Designing an antibody against a Vibrio cupredoxin-like protein

Our site centred on a phenylalanine, set in a lysine-rich stretch of an EfeO-type cupredoxin-like domain-containing protein from Vibrio. Every structure and verdict here came from prediction, and no affinity was measured.

The target's sequence was: MVNWAKQWAVIALLMASGVAQANIHQWKETEYQTYSDKTHVKFKLINKFSKTAPFYVRIDDKKFPNKLMLSPDQEIELDITFDTPPGITSVKHVCTLMITGEENDYETCTKLTFKRY

The starting antibody Fv was: VH: DVQLQESGPSLVKPSQTLSLTCSVTGDSSSILFWSWIRKFPGNRLEYMGYVDSDGDAGYNPSLKSRISITRDTSKNQYYLDLNSVTTEDTATYYCANGDLDYWGQGTLVTVSA VL: DIVLTQSPATLSVTPGNSVSLSCRASQSISNFLHWYQQKSHESPRLLIKAVSTLESGIPSRFSGSGSGTDFTLSINSVETEDFGMYFCQQSTDSHTTFGGGTKLEIK

Predicted complex (target, then binder):
């Protein structure tokens, strides 16, 4: 018998945040320790929505006007370089906005932390 | 499926404001960003900035003190204002979407006394 | 700012031959590198998006490759309609930049 209560909890979470779960970030790490003034990070953006949709990237207040068109289940690896000045902890929010073509659009954000020595 | 057309003056005097309009026809419902680009004599392209569907704008740092990009969604029009022009602003001006895959035909603006 | 350096500035070619156009970025960029063609008296036309994705309606003789700082547009068996300016463009940060262009002309 597979964990029936866990299956119900997973279904309920997916239903409660279904569209948010369709705009998926996969990060290997979100907290970095670095000795460099520039830190290169990668993540996968995945479209789990039922339709092909455009995705827009935003890093903190900086919007990227080019769209990424992803079909259902398509993923793309994004490679981003951050300035990480010495002696401080840098905090960055990497966000993607999925355009549904319907009443609401949905944004998923990931917080990154860089401790520069 | 989407057509863009620039309109405005072809001749502007130094120190004046250059004002251009981008008129959009066709199905633009999926386009969220509208950009202005210019091409100088000598074929150099410069991205000037954008305005998005929320009315937020982002500008080329070299122009930030004198550029404004705005929109009127009821008219499906997007505007470029470039203040205090000089002869170095002589260029062909293009409007485009954020991906730069839909471009207007371009309009030559000459800045001359 | 990310500076894109295109080389050569001018490339003379006999139709039927193949060419490669270079775009070098001043820092590493991901797949946010695009290629445009502009013929005389026309607007720029997107050829290749995201390094290697050919836009709809663009002939298969065009291809793109590269990563990091070095990117290449290749035209296999150049045709007379291919002559004109070619620009690379990056969209890695909020300030988009273009390369200085390569002029492809008949030899």
């Amino acid at each position: 018998m597979v964990n029936w209560a866990k299956q119900w909890a997973v279904i309920a979470l997916l239903m409660a945040s279904g569209v948010a779960q369709a705009n998926i970030h996969q990060w290997k790490e979100t907290e970095y320790q670095t000795y460099s003034d520039k830190t290169h990070v990668k993540f996968k953006l995945i479209n789990k929505f039922s339709k092909t949709a455009p995705f827009y990237v935003r890093i903190d207040d900086k919007k990227f006007p080019n769209k990424l068109m992803l079909s259902p289940d398509q993923e793309i690896e994004l490679d981003i370089t951050f300035d990480t000045p010495p002696g401080i902890t840098s905090v960055k929010h990497v966000c993607t906005l999925m355009i549904t073509g319907e009443e609401n659009d949905y944004e998923t954000c990931t917080k990154l932390t860089f401790k520069r020595y | 499926d989407v057509q863009l057309q620039e309109s405005g003056p072809s001749l502007v005097k130094p120190s004046q404001t250059l004002s251009l309009t981008c008129s959009v026809t066709g199905d633009s419902s999926s386009i969220l960003f509208w950009s202005w680009i210019r091409k100088f004599p000598g074929n150099r392209l410069e991205y000037m900035g954008y305005v998005d569907s929320d009315g937020d704008a982002g500008y080329n740092p070299s122009l930030k003190s004198r550029i404004s990009i705005t929109r009127d969604t009821s008219k499906n029009q997007y505007y470029l204002d470039l203040n205090s022009v000089t002869t170095e602003d002589t260029a062909t001006y293009y409007c485009a979407n954020g991906d730069l895959d839909y471009w207007g035909q371009g309009t030559l603006v000459t800045v001359s006394a | 700012d990310i500076v894109l350096t295109q080389s050569p500035a001018t490339l003379s070619v006999t139709p039927g031959n193949s060419v490669s156009l270079s775009c070098r970025a001043s820092q590493s960029i991901s797949n946010f590198l695009h290629w445009y063609q502009q013929k005389s008296h026309e607007s720029p036309r997107l050829l290749i998006k995201a390094v290697s994705t050919l836009e709809s309606g663009i002939p298969s003789r065009f291809s793109g490759s590269g990563s990091g700082t070095d990117f290449t547009l290749s035209i296999n068996s150049v045709e007379t309609e291919d002559f004109g300016m070619y620009f690379c463009q990056q969209s890695t940060d909020s300030h988009t930049t273009f390369g200085g262009g390569t002029k492809l002309e008949i030899k």

Numbering runs sequentially along each chain. Antibody residues are marked heavy or light, and unmarked numbered residues are the target's. At the outset, heavy-chain aspartates paired with Lys63 and Lys67, while light Phe32 rested against Leu68 and Leu78. Each mutant was compared with the best design so far, the parent sequence.

Our model estimated that light Ile29Gly with light Thr96Asp greatly boosted binding. The pose shifted, and where the isoleucine had made no steady contact, the CDR-L1 glycine hydrogen-bonded backbone to backbone with Thr81. In CDR-L3, the aspartate traded threonine's faint touch on Asn66 for a salt bridge to Lys62. Either replacement could have helped, and both were carried forward.

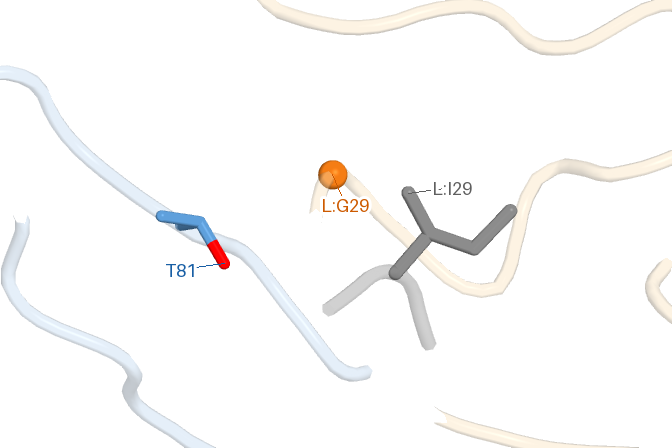
Light Ile29Gly near Thr81, with the old side chain gray, the new residue orange and the target blue. Each close-up shows one of several predicted models, with close polar atoms joined by dashes; the text follows the consensus of the predictions, so the two can differ.

Introducing heavy Leu32Val and light Asp96Glu sharply decreased predicted affinity. The shorter valine in CDR-H1 kept Tyr56 but no longer reached Ile99, and the glutamate lost the Lys62 salt bridge. Both replacements preserved chemical character, so length probably mattered.

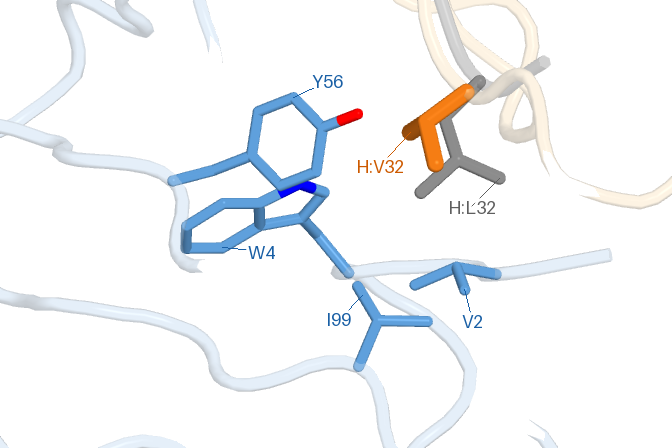
Heavy Leu32Val beside Tyr56 and Ile99.

Should the binder carry light Gly29Ile and light Thr92Ser, its affinity was predicted to fall. The pose moved, the restored isoleucine gave up the bonds to Thr81, and the serine in CDR-L3 lost threonine's backbone bond to Lys62. That fitted a role for glycine's small size, without isolating it.

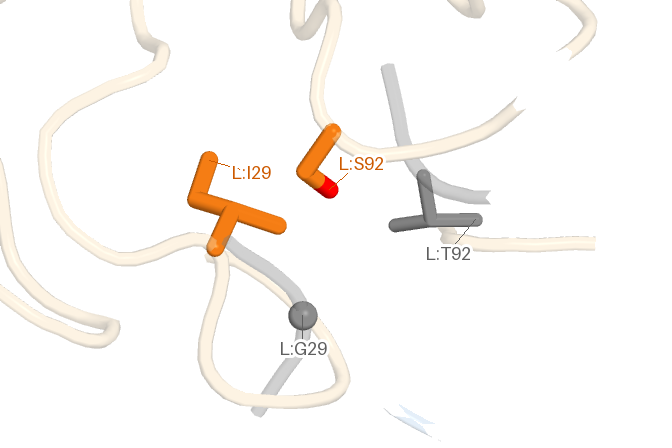
The replacements light Gly29Ile and light Thr92Ser.

The predicted effect of heavy Asp99Glu, light Asp93Tyr and light Asp96Glu was much weaker binding. Their respective salt bridges to Lys67, Lys92 and Lys62 vanished as the pose shifted. The tyrosine found Val57, Phe64, Leu78 and Ile80, but hydrophobic contact apparently could not compensate.

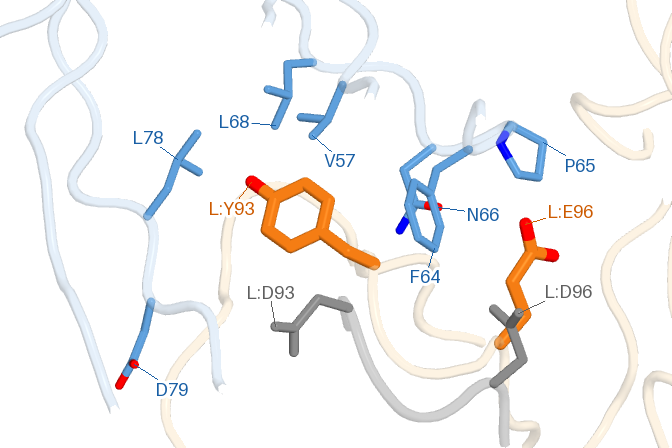
Light Asp93Tyr and light Asp96Glu, with Val57, Phe64, Pro65, Asn66 and Leu78.

With light Asp96Glu alone in place, the target was predicted to be engaged far worse than by the parent sequence. The Lys62 salt bridge survived, yet backbone bonds from light Gly29 to Thr81 and light Thr92 to Lys62 disappeared. Perhaps the extra methylene made the side chain too long to sit comfortably.

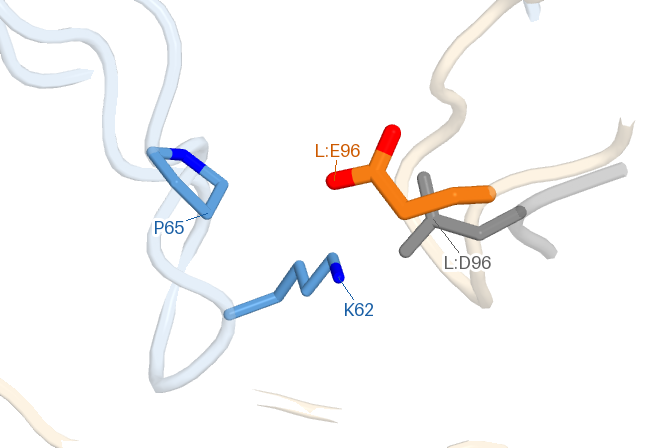
Light Asp96Glu beside Lys62 and Pro65.

The mutant combining heavy Phe33Asn, light Gln27Asp and light Gly29Asp showed greatly reduced predicted binding. No reliable pose emerged, so we knew only what had been put at risk: aromatic packing on Tyr56, Lys63 and Pro65, and hydrogen bonds to Lys38 and Thr81.

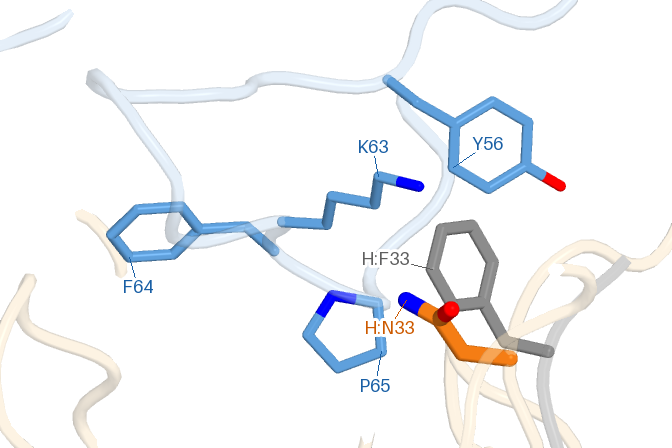
Heavy Phe33Asn, with Tyr56, Lys63, Phe64 and Pro65.

Our model estimated that light Phe32Ile with light Thr92Ile diminished binding. The CDR-L1 ring had covered Val57, Phe64 and Leu78, and the two isoleucines now shared that surface. However, the backbone bond from light position 92 to Lys62 was lost, as were CDR-L1 hydrogen bonds to Lys38 and Thr81, suggesting that covering the patch was not enough.

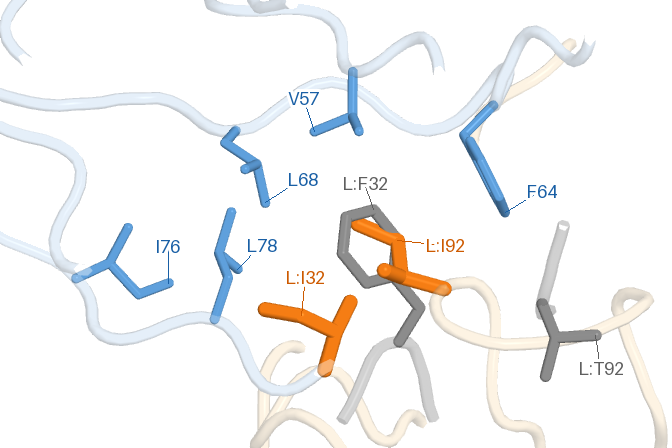
Light Phe32Ile and light Thr92Ile, with Val57, Phe64, Leu68 and Leu78.

Introducing light Ser28Phe into the binder increased its predicted affinity. The CDR-L1 serine had hydrogen-bonded to Thr81; the phenylalanine reached that residue through its backbone and lay against His40. This added packing plausibly outweighed losing the bond from light Gln27 to Lys38, and the mutant became the parent sequence.

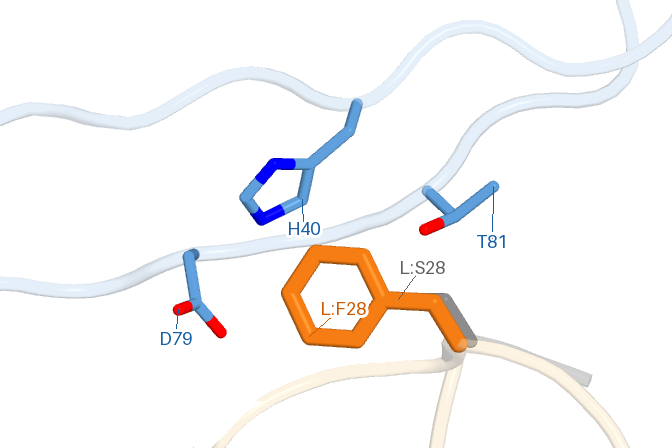
Light Ser28Phe beside His40, Asp79 and Thr81.

Should the binder carry heavy Ser29Val, light Phe28Thr and light Thr92Gly, its affinity was expected to fall steeply. The heavy-chain serine had made no steady contact, whereas the light-chain residues had engaged His40, Thr81 and Lys62. Without a trustworthy pose, the cause stayed open.

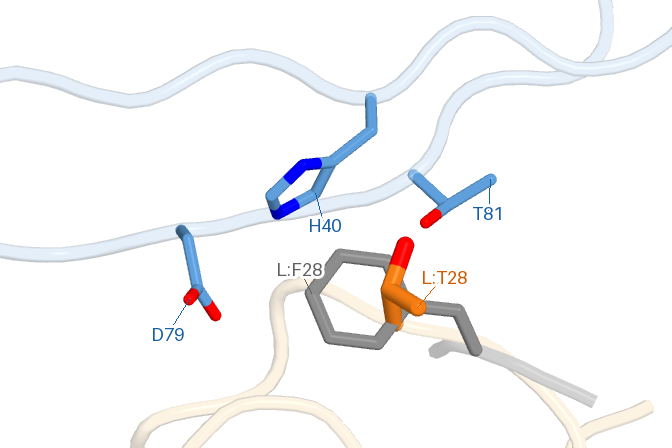
Light Phe28Thr, with His40, Asp79 and Thr81.

The computed effect of heavy Leu32Asp, light Phe28Thr and light Ser91Glu was stronger binding. The aspartate left Ile99 but added a hydrogen bond to Tyr56, and the threonine still touched His40, though without the backbone bond to Thr81. The CDR-L3 glutamate kept serine's Phe64 contact and hydrogen-bonded to the backbone of Asn66. The new polar bonds may have helped, and all three replacements entered the parent sequence.

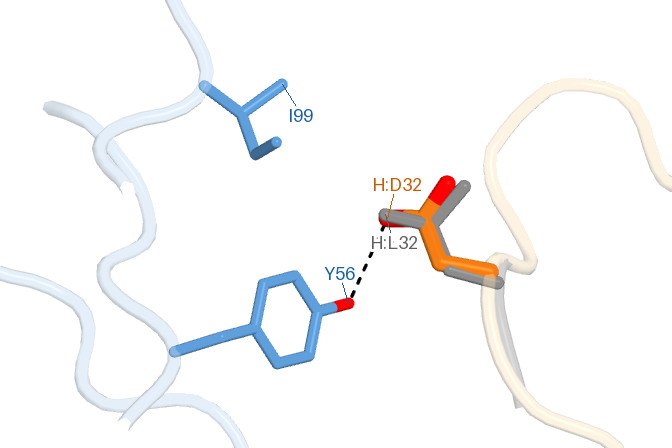
Heavy Leu32Asp beside Tyr56 and Ile99.

With light Ser30Ile in place, predicted engagement was far worse. The serine had only grazed Asp79 and Ile80. Isoleucine packed against Ile59, Phe64 and Ile80, but its CDR-L1 neighbours lost backbone bonds to Thr81 and Asp79, as though its bulk had displaced the loop.

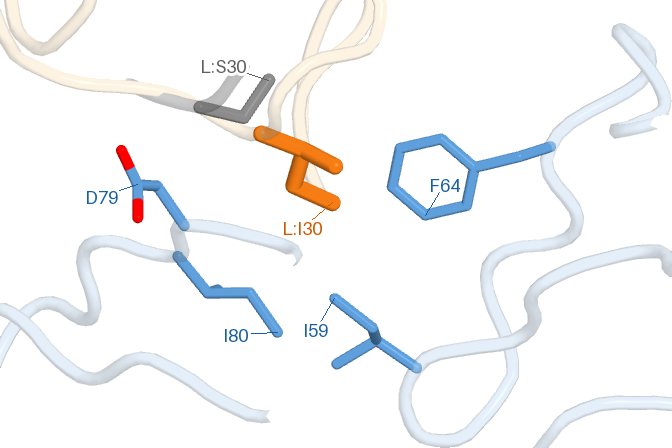
Light Ser30Ile among Ile59, Phe64, Asp79 and Ile80.

The light Asp96Glu mutant, remade from this newer parent sequence, showed greatly reduced computed binding. It retained the Lys62 salt bridge, and heavy Asp54 even gained one to Lys63. The contacts did not explain this drop.

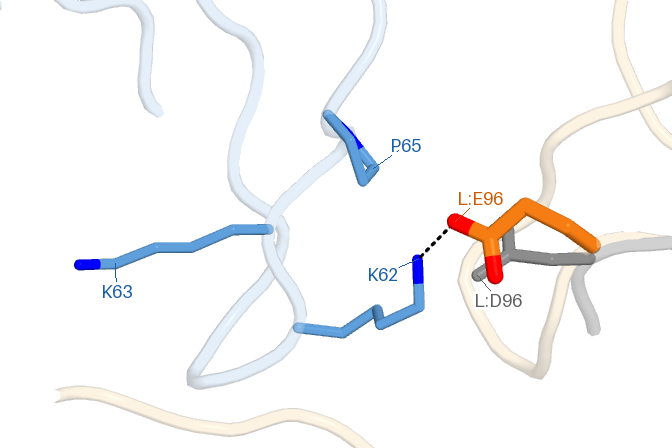
Light Asp96Glu, with Lys62, Lys63 and Pro65.

Our model estimated that light Phe32Ser with light Thr92Lys severely diminished binding, and it offered no dependable pose. Possible causes were removing the ring from the hydrophobic patch around Phe64 and placing a positive charge near Lys62.

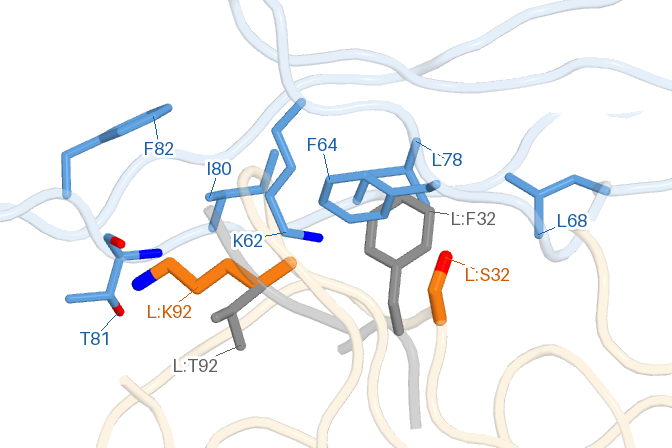
Light Phe32Ser and light Thr92Lys, with Lys62, Phe64, Leu68, Leu78 and Ile80.

Introducing light Asn31Arg sharply decreased predicted affinity. The CDR-L1 asparagine had hydrogen-bonded to the backbones of Glu77 and Asp79, whereas arginine merely brushed Val57, Leu78 and Asp79. A short amide apparently suited this strand much better than a long, charged side chain.

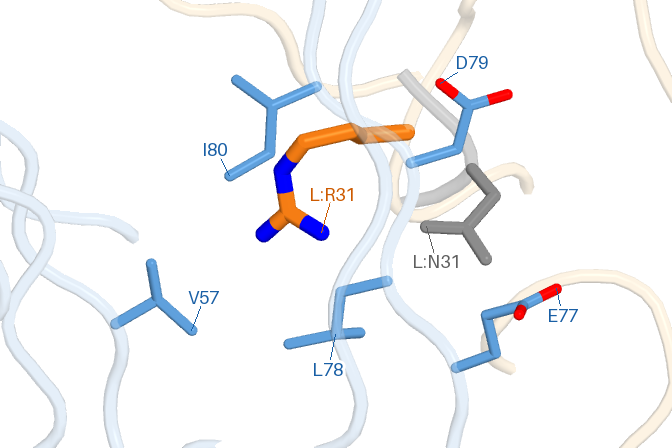
Light Asn31Arg beside Val57, Glu77, Leu78 and Asp79.

Should the binder carry light Asn31Pro and light Thr92Glu, its affinity was expected to plunge. The pose was too uncertain to read. Proline lacks both the side-chain amide and a backbone NH, so it probably could not reproduce asparagine's bonds, though the glutamate might also have hurt.

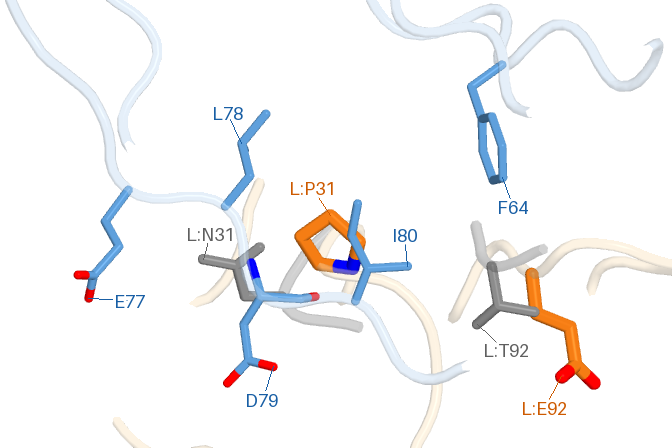
Light Asn31Pro and light Thr92Glu, with Phe64, Glu77, Leu78 and Asp79.

The expected effect of light Asn31Tyr with light Thr92Asp was much weaker binding. Tyrosine exchanged the strand hydrogen bonds for packing on Val57, Phe64, Leu78 and Ile80, while aspartate lost the backbone bond to Lys62. Again, hydrophobic contact seemed a poor substitute.

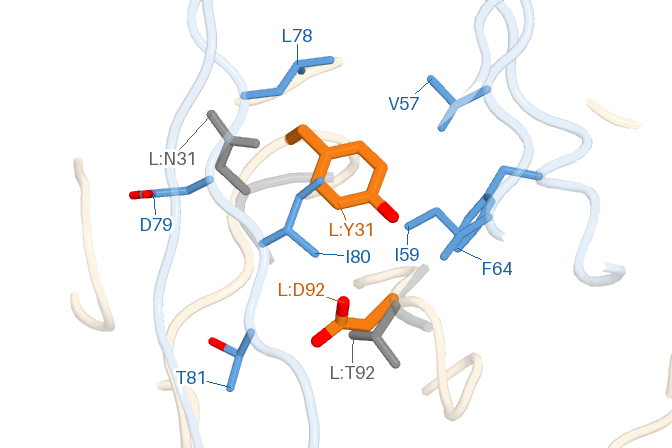
Light Asn31Tyr and light Thr92Asp, with Val57, Phe64, Leu78 and Ile80.

With heavy Asp52Glu, heavy Gly98Gln and light Thr92Met in place, modelled engagement was far worse, with no credible pose. The original residues had paired with Lys63, skimmed Pro65 and Asn66, and bonded to Lys62, respectively. All three grew larger, so crowding was one possibility.

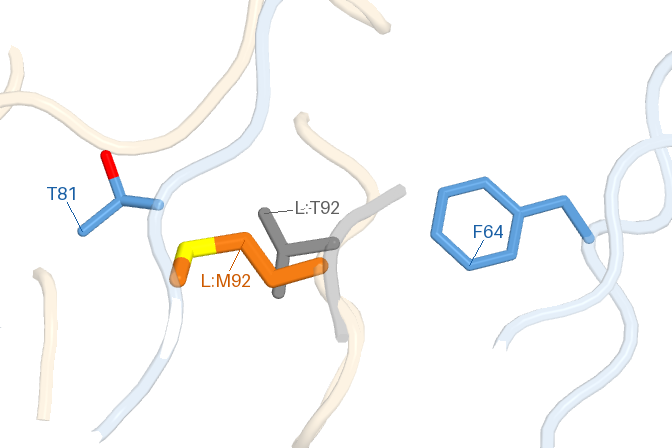
Light Thr92Met, with Phe64 and Thr81.

The heavy Asp99Thr mutant showed greatly reduced predicted binding. This CDR-H3 residue still touched Lys67 but lost both the salt bridge and the bond to its backbone, while light Tyr36 and light Lys49 lost bonds to Asn66. The short acidic side chain seemed to organise that whole corner.

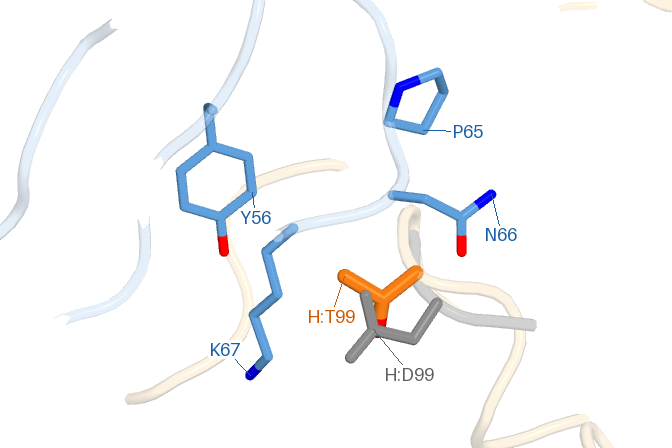
Heavy Asp99Thr beside Tyr56, Pro65, Asn66 and Lys67.

The best design, predicted to bind far better than the start, therefore carried heavy Leu32Asp together with light Ser28Thr, light Ile29Gly, light Ser91Glu and light Thr96Asp.

Its sequence was: VH: DVQLQESGPSLVKPSQTLSLTCSVTGDSSSIDFWSWIRKFPGNRLEYMGYVDSDGDAGYNPSLKSRISITRDTSKNQYYLDLNSVTTEDTATYYCANGDLDYWGQGTLVTVSA VL: DIVLTQSPATLSVTPGNSVSLSCRASQTGSNFLHWYQQKSHESPRLLIKAVSTLESGIPSRFSGSGSGTDFTLSINSVETEDFGMYFCQQETDSHDTFGGGTKLEIK

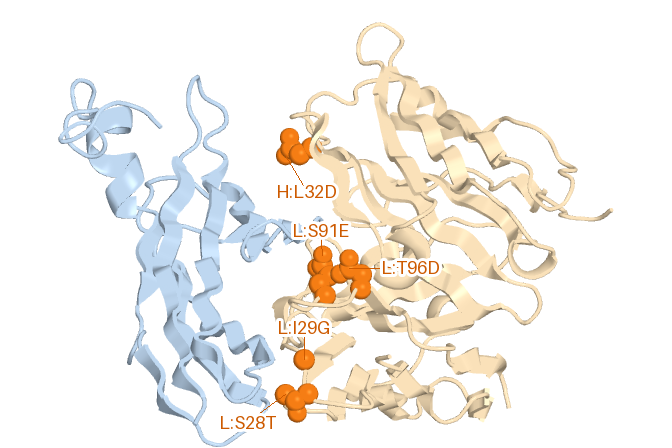
The final complex, with the target pale blue, the binder pale orange and side chains changed from the start as orange spheres.

So what did this target want? The predictions favored aspartates facing its lysines: light Asp96 at Lys62, heavy Asp99 at Lys67 and, with less direct evidence, heavy Asp52 and heavy Asp56 at Lys63 and light Asp93 at Lys92. They favored CDR-L1 lying along the strand from Glu77 to Thr81, with glycine at light 29, a small serine at light 30, asparagine at light 31 and a side chain reaching His40 from light 28. The best design also kept aromatic rings at light 32 and heavy 33 and threonine at light 92, with polar partners for Tyr56 and Asn66 at heavy 32 and light 91. The predictions argued against lengthening light Asp96, neutralising heavy Asp99, or buying hydrophobic contact at the expense of backbone hydrogen bonds.